# Side-chain replacements in a minibinder against adenosylcobinamide kinase

The target was adenosylcobinamide kinase from Eubacteriales, an enzyme of cobalamin biosynthesis. Its site combined glycine-containing loops, a helix face and partly hydrophobic strands.

Target sequence: MILITGGSFQGKTEFAVMRFPERERIVHFEEQVRDWIREGLDPICQTERLVKEHPDSVVVIDEIGSGIVPMNQEERIWREAVGRAGCKIAESAVEVYRVMSGIGIRIK

Starting binder, 74 residues: HLSEEQRENIYNNAMMAMPVVKELVKEQGAGVFSKQELKLTLKQVKKDQKLLGMEKDKDFKDFIKYIEELIALQ

A model of the two together, with the target as the first chain:
């Protein structure tokens, strides 16, 4: 499993395609976490299933913000869940990249 | 339509990327980045510049020029 993370609009998906062209890509994982929450599912449980079922995939996650702007409770729950799910994927990943303006920096 | 916070985050990430590229080139040489990686970065930085309306911004211009110079060295 490969994890690719970074801020929105940083070119993460293009980096994934360039570096790992033959791997299955799971893009916008932060939105998958949101969908699981809306469905009443445990995002951490679902993440563990995904890691088990897709061990050779590239997962792309937005680092959803640490901005000063106040957020509602739903957004806080979602942001926390994305962070926890991302950590779970990172534990299983053999490589982790952070992308800034199209530059992929290996951090694991 | 981007929020002010989203615009600031895009700008800050672009401005942080420039010293990171320069430091890695200084430490490991221009070969640390492939030509393909540099082209991806150039495309992204130009996209960010346009998205933010910063076509005349000196820092964006300097970063673009620097990446173009690195590509030419490959």
């Amino acid at each position: 499993m490969i994890l690719i993370t970074g801020g929105s609009f940083q070119g993460k998906t293009e980096f994934a395609v360039m570096r790992f062209p033959e791997r299955e890509r799971i893009v916008h994982f932060e939105e998958q976490v949101r969908d699981w929450i809306r469905e009443g599912l445990d995002p951490i449980c679902q993440t563990e299933r995904l890691v088990k079922e897709h061990p050779d995939s590239v997962v792309v996650i937005d680092e959803i913000g640490s901005g000063i702007v106040p957020m509602n409770q739903e957004e806080r729950i979602w942001r926390e869940a994305v962070g926890r799910a991302g950590c779970k994927i990172a534990e299983s990943a053999v490589e982790v990249y952070r992308v800034m303006s199209g530059i992929g920096i290996r951090i694991k | 339509h981007l929020s002010e916070e989203q615009r600031e985050n895009i700008y800050n990430n672009a401005m942080m990327a420039m010293p990171v590229v320069k430091e890695l080139v200084k430490e490991q040489g221009a070969g640390v980045f492939s030509k393909q990686e540099l082209k991806l970065t150039l495309k992204q930085v130009k996209k960010d510049q346009k998205l933010l309306g910063m076509e005349k911004d000196k820092d964006f211009k300097d970063f673009i020029k620097y990446i173009e110079e690195l590509i030419a060295l490959q």

Initially, the binder's first helix lay against target Phe9, Gln10, Met100 and Ile103, while its second reached the target helix bearing Glu14, Phe15, Met18 and Arg19. Each round modified the incumbent, the best design so far. All structures were predicted, and each outcome was deduced from a model's assessment of the interface rather than measured.

## Asn13Glu

Asn13Glu made the modelled interaction much stronger and became the incumbent. The new first-helix glutamate still lay against target Gln10, and its charge allowed a salt bridge to target Arg98, probably the main benefit. Binder Val20 also gained contact with target Met100 and Ile105.

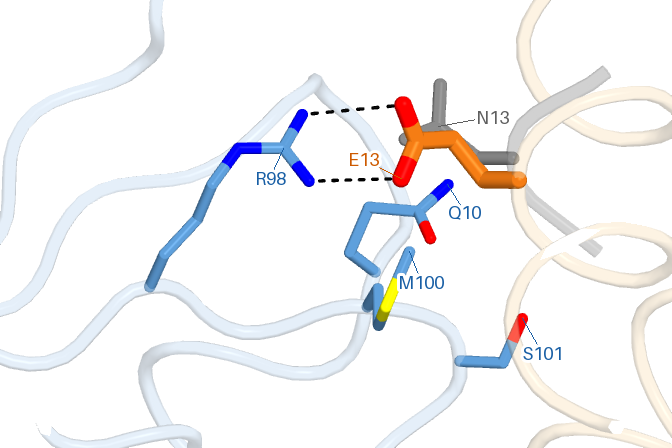
Asn13Glu, with the old side chain gray, the new one orange, and target Gln10, Arg98, Met100 and Ser101 blue. Only one of the repeated predictions is pictured each time, with dashes for its possible hydrogen bonds; the description keeps to bonds found in a majority of the models.

## Gln44Asn

Gln44Asn was predicted to destabilize the complex. In the second helix, glutamine had touched target Gln10 and hydrogen-bonded to the backbone of target Phe9. In this background the shorter amide did neither, and a new bond from binder Asp48 to target Ser101 apparently did not compensate.

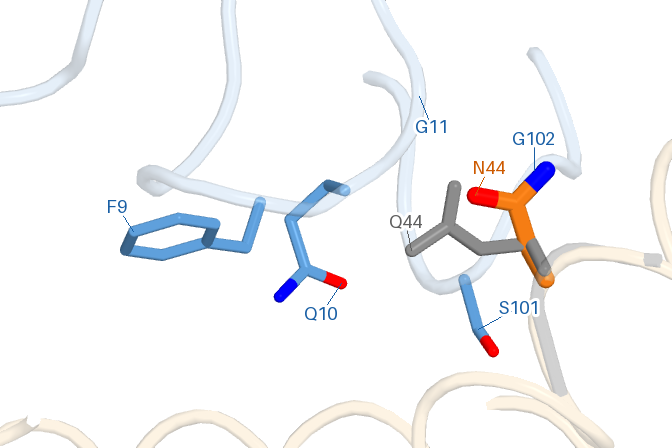
Gln44Asn beside target Phe9, Gln10, Ser101 and Gly102.

## Glu37Lys

With Glu37Lys, the design was far less likely to bind, by the model. The second-helix glutamate had rested on target Met18 and paired with target Arg19. Lysine would plausibly repel that arginine, although no reliable arrangement of the complex emerged.

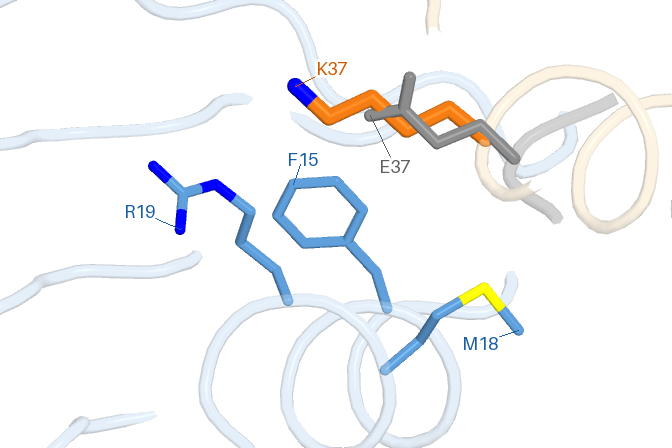
Glu37Lys with target Phe15, Met18 and Arg19.

## Leu24Glu

Leu24Glu was expected to give a weaker binder. Both side chains only grazed target Ile105 from the first helix, so direct contacts did not explain the decline.

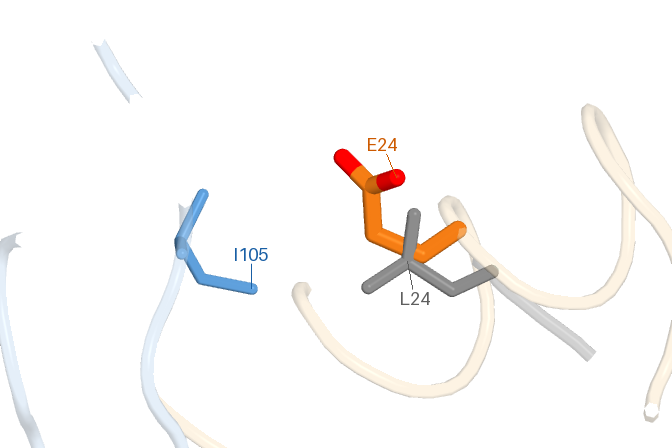
Leu24Glu near target Ile105.

## Ala17Thr

The modelled interaction weakened with Ala17Thr. Threonine preserved the first-helix contact with target Met100 and added a hydrogen bond to target Ser101. However, binder Ala14 lost its backbone bond to that serine, and binder Val20 left target Ile105, suggesting that the branched side chain disturbed a close fit.

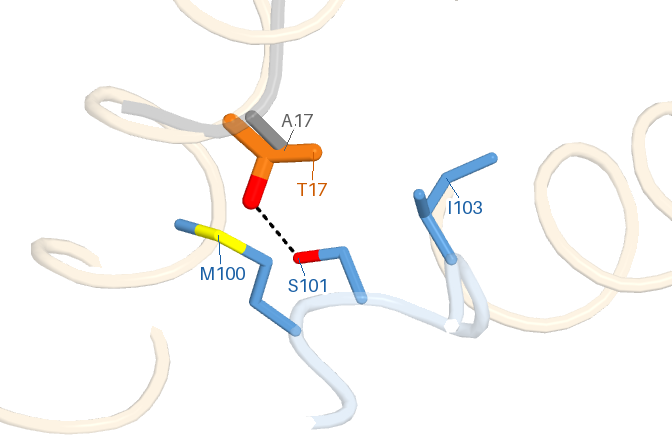
Ala17Thr among target Met100, Ser101 and Ile103.

## Ile10Asn

Ile10Asn was predicted to be damaging. The first-helix isoleucine had packed against target Phe9, whereas asparagine scarcely reached that loop. A polar amide was presumably a poorer partner for the aromatic ring.

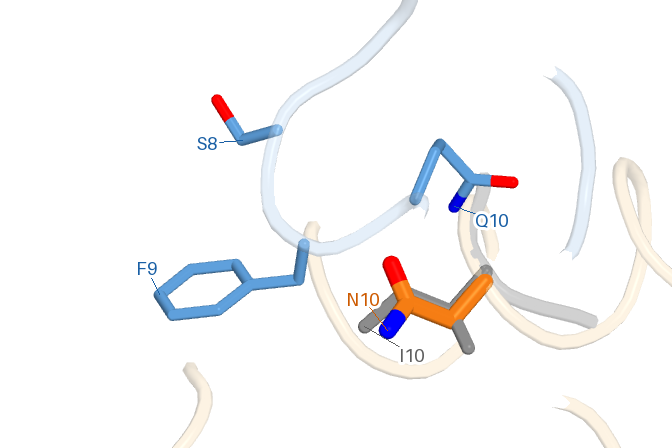
Ile10Asn alongside target Ser8, Phe9 and Gln10.

## Phe63Arg

Phe63Arg lowered the modelled likelihood of binding. Neither residue contacted the target consistently from the third helix, yet binder Ala14 and Val20 lost contacts with target Ser101 and Met100, respectively. The charge may have disrupted the binder's own packing.

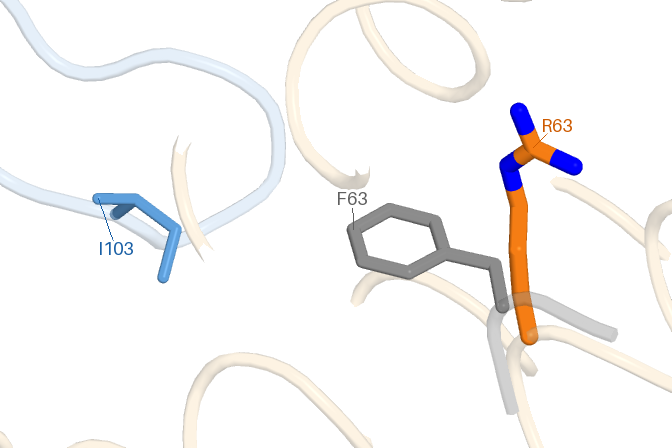
Phe63Arg shown with target Ile103.

## Leu40Phe

Leu40Phe destabilized the predicted complex. From the second helix, leucine had lain against target Glu14, Phe15 and Met18, and phenylalanine additionally reached target Gly11 and Gly102. The rigid ring perhaps fitted less comfortably despite its wider reach.

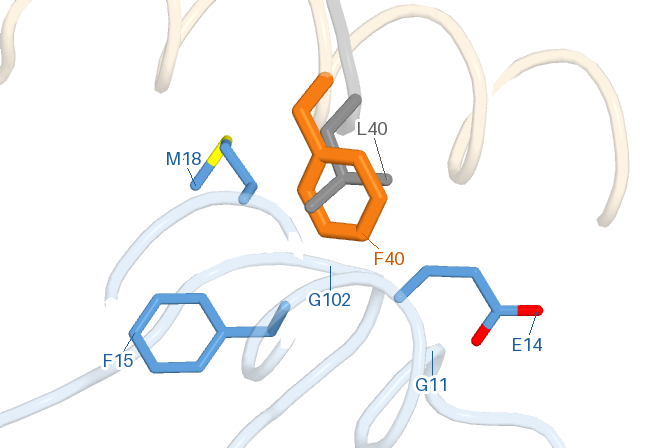
Leu40Phe amid target Gly11, Glu14, Phe15, Met18 and Gly102.

## Asp48Asn

Asp48Asn was predicted to be highly advantageous and joined Asn13Glu in the incumbent. The second-helix aspartate had only brushed target Phe9 and Ser101, whereas asparagine hydrogen-bonded to the Phe9 backbone. Unlike a carboxylate, an amide can donate to a backbone carbonyl, which may explain the gain. Binder Leu51 also settled against target Phe9, and binder Met16 replaced Val20 against target Met100.

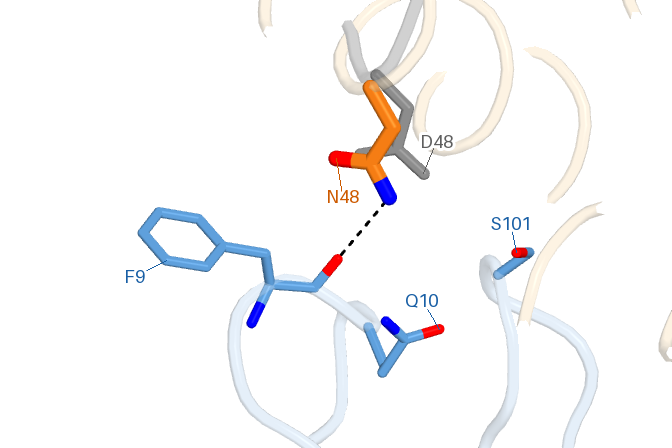
Asp48Asn with target Phe9, Gln10 and Ser101.

## Glu5Gln

Glu5Gln was predicted to be tolerated, leaving the incumbent in place. The first-helix glutamate had hydrogen-bonded to the backbone of target Gly67, while glutamine merely skimmed target Ile68. That bond therefore appeared dispensable.

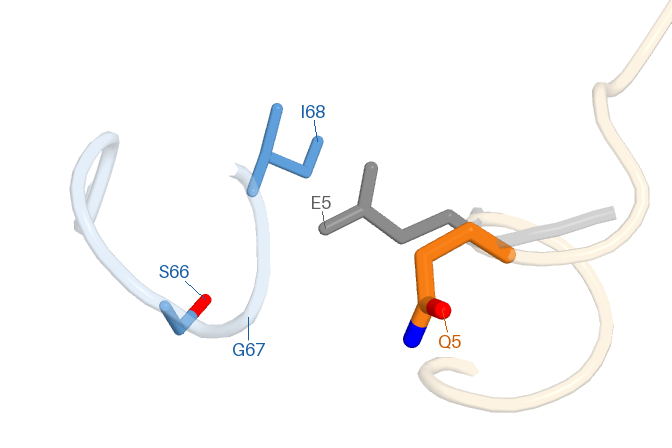
Glu5Gln near target Ser66, Gly67 and Ile68.

## Ala14Glu

A weaker binder was expected from Ala14Glu. Alanine had bonded to target Ser101 through the first-helix backbone. Glutamate also bonded to that serine, but binder Val20 and Thr41 lost contacts with target Ile105 and Gly102, respectively, possibly because its bulk shifted the helices.

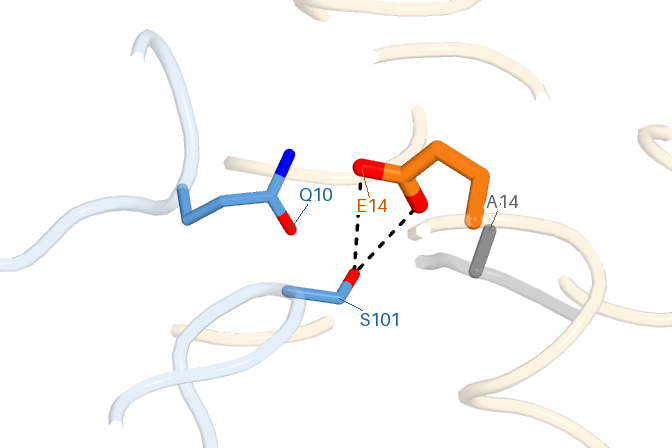
Ala14Glu beside target Gln10 and Ser101.

## Leu2Trp

Leu2Trp weakened the modelled interaction. Either residue met target Phe9 from the binder's N-terminal loop, so the larger ring found no new partner. Binder Met16 lost its contact with target Met100, and binder Thr41 its bond to target Gly102, suggesting an indirect cost.

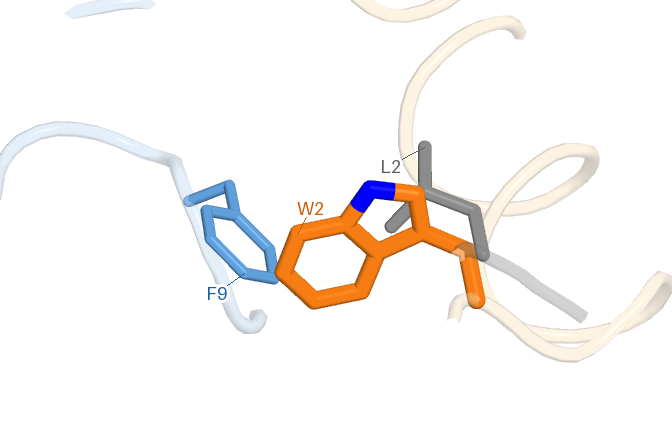
Leu2Trp next to target Phe9.

## Gln36Asn

Gln36Asn left predicted binding about the same and was not retained. Shortening this second-helix side chain largely withdrew it from target Met18, a contact that seemingly contributed little.

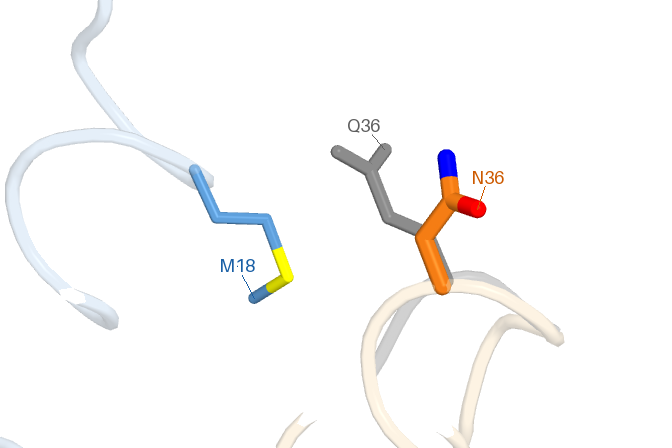
Gln36Asn with target Met18.

## Ile10Tyr/Leu40Asn

Ile10Tyr/Leu40Asn was predicted to be severely damaging, and the binder could not be placed with confidence. Isoleucine had covered target Phe9, and leucine the target helix around Phe15. Added bulk at the former or lost hydrophobicity at the latter could have been responsible, but the round did not separate them.

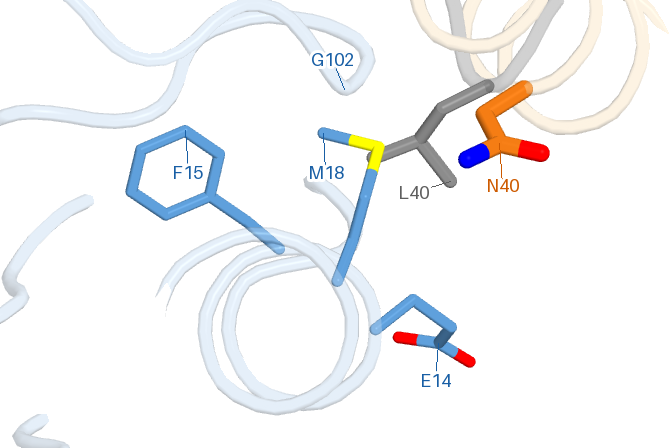
Leu40Asn with target Glu14, Phe15, Met18 and Gly102.

## Leu24Ile

Leu24Ile was neutral in the model, and the incumbent stood. Isoleucine kept both the hydrophobic character and the marginal contact with target Ile105. Given the earlier glutamate result, nonpolar character may have mattered more here than shape.

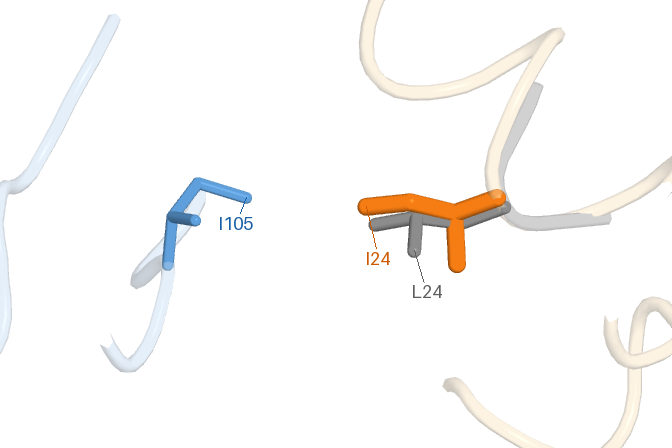
Leu24Ile beside target Ile105.

## Gln36Val

The modelled interaction was essentially unchanged by Gln36Val, which was not carried forward. Valine leaned on target Met18 as glutamine had, suggesting that an amide was unnecessary.

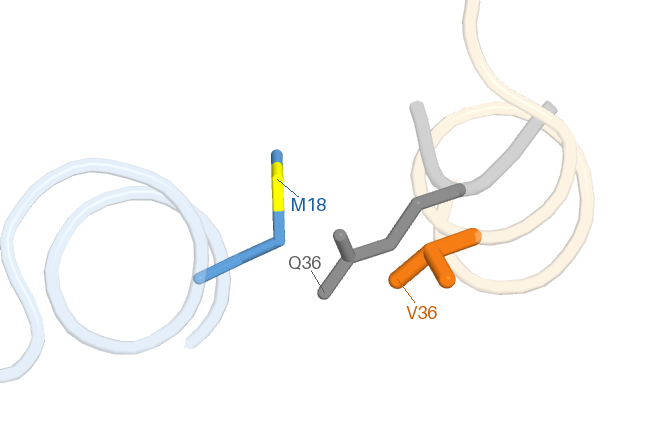
Gln36Val near target Met18.

## Thr41Ser/Gln44Asn

Thr41Ser/Gln44Asn was predicted to stabilize the complex, and both second-helix replacements entered the incumbent. Serine stayed against target Ile103 but bonded to the backbone of target Ser101 instead of Gly102. Asparagine gave up target Gly11 and Gly102, yet this time preserved the bond to the target Phe9 backbone. Binder Val20, Leu40 and Phe63 gained contacts with target Met100, Gly102 and Ser101, respectively, while some first-helix contacts lapsed, including the Ala14 backbone bond.

Gln44Asn alone had been unfavorable, so its effect probably depended on its neighbors. The smaller serine may have let the helix sit closer, but binder Asn48 had also arrived in the meantime, and no single replacement could be credited.

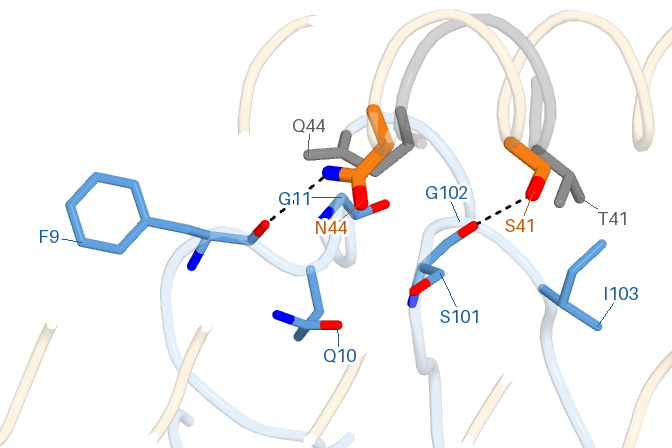
Thr41Ser/Gln44Asn among target Phe9, Gln10, Ser101, Gly102 and Ile103.

## Ile10Phe/Ser41Tyr

By the model, Ile10Phe/Ser41Tyr made binding far less likely and yielded no dependable binding geometry. Isoleucine had contacted target Phe9, and serine target Ser101 and Ile103. Tyrosine may have overfilled the serine's space, although both designs with a ring at binder position 10 fared badly, so the cause remained unresolved.

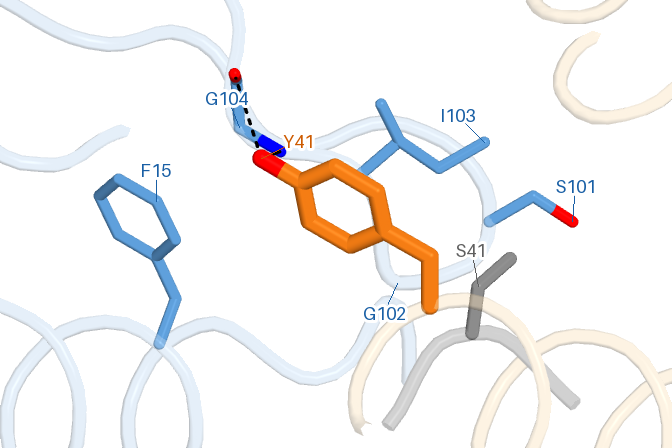
Ser41Tyr with target Phe15, Ser101, Gly102 and Ile103.

## Gln6Ile

Gln6Ile was predicted to be tolerated but did not displace the incumbent. The first-helix glutamine had lacked a consistent target partner. Isoleucine reached target Phe9, perhaps adding little because other binder residues already covered it.

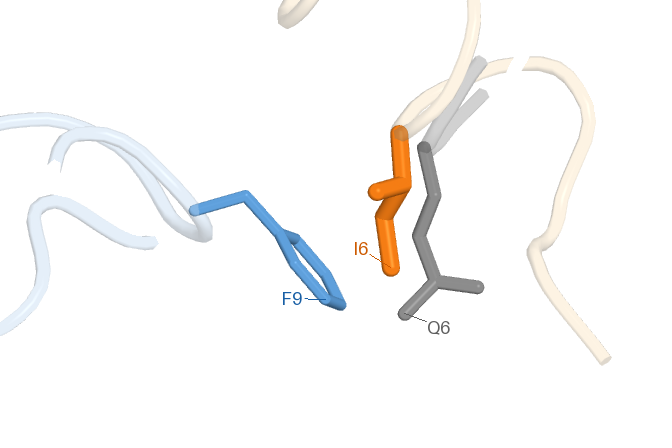
Gln6Ile beside target Phe9.

## The final design and the target's preferences

The best design, Asn13Glu/Thr41Ser/Gln44Asn/Asp48Asn, had a confidently predicted interface and was expected to be a much stronger binder than the starting sequence.

Final binder: HLSEEQRENIYNEAMMAMPVVKELVKEQGAGVFSKQELKLSLKNVKKNQKLLGMEKDKDFKDFIKYIEELIALQ

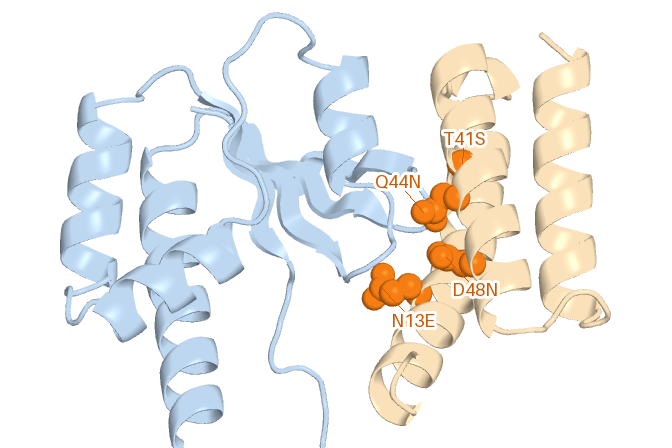
The final complex, with the target pale blue, the binder pale orange and the replaced side chains as orange spheres.

The predictions favored acidic residues at binder positions 13 and 37, opposite target Arg98 and Arg19. They also favored neutral hydrogen-bonding side chains against the target's loop backbones: Asn48 and Asn44 at target Phe9, and Ser41 at target Ser101, with Asn44 supported only in that combination. Aliphatic residues suited the hydrophobic contacts, with binder Leu2 and Ile10 on target Phe9 and binder Leu40 against the target helix, while alanine was preferred at binder positions 14 and 17.

Binder positions 5, 6 and 36 accepted the replacements tried. The predictions argued against reversing the charge at binder position 37, introducing charge at 24 or 63, placing a polar amide at 10, and enlarging 2, 14, 17 or 40, even where the larger residue made additional contacts.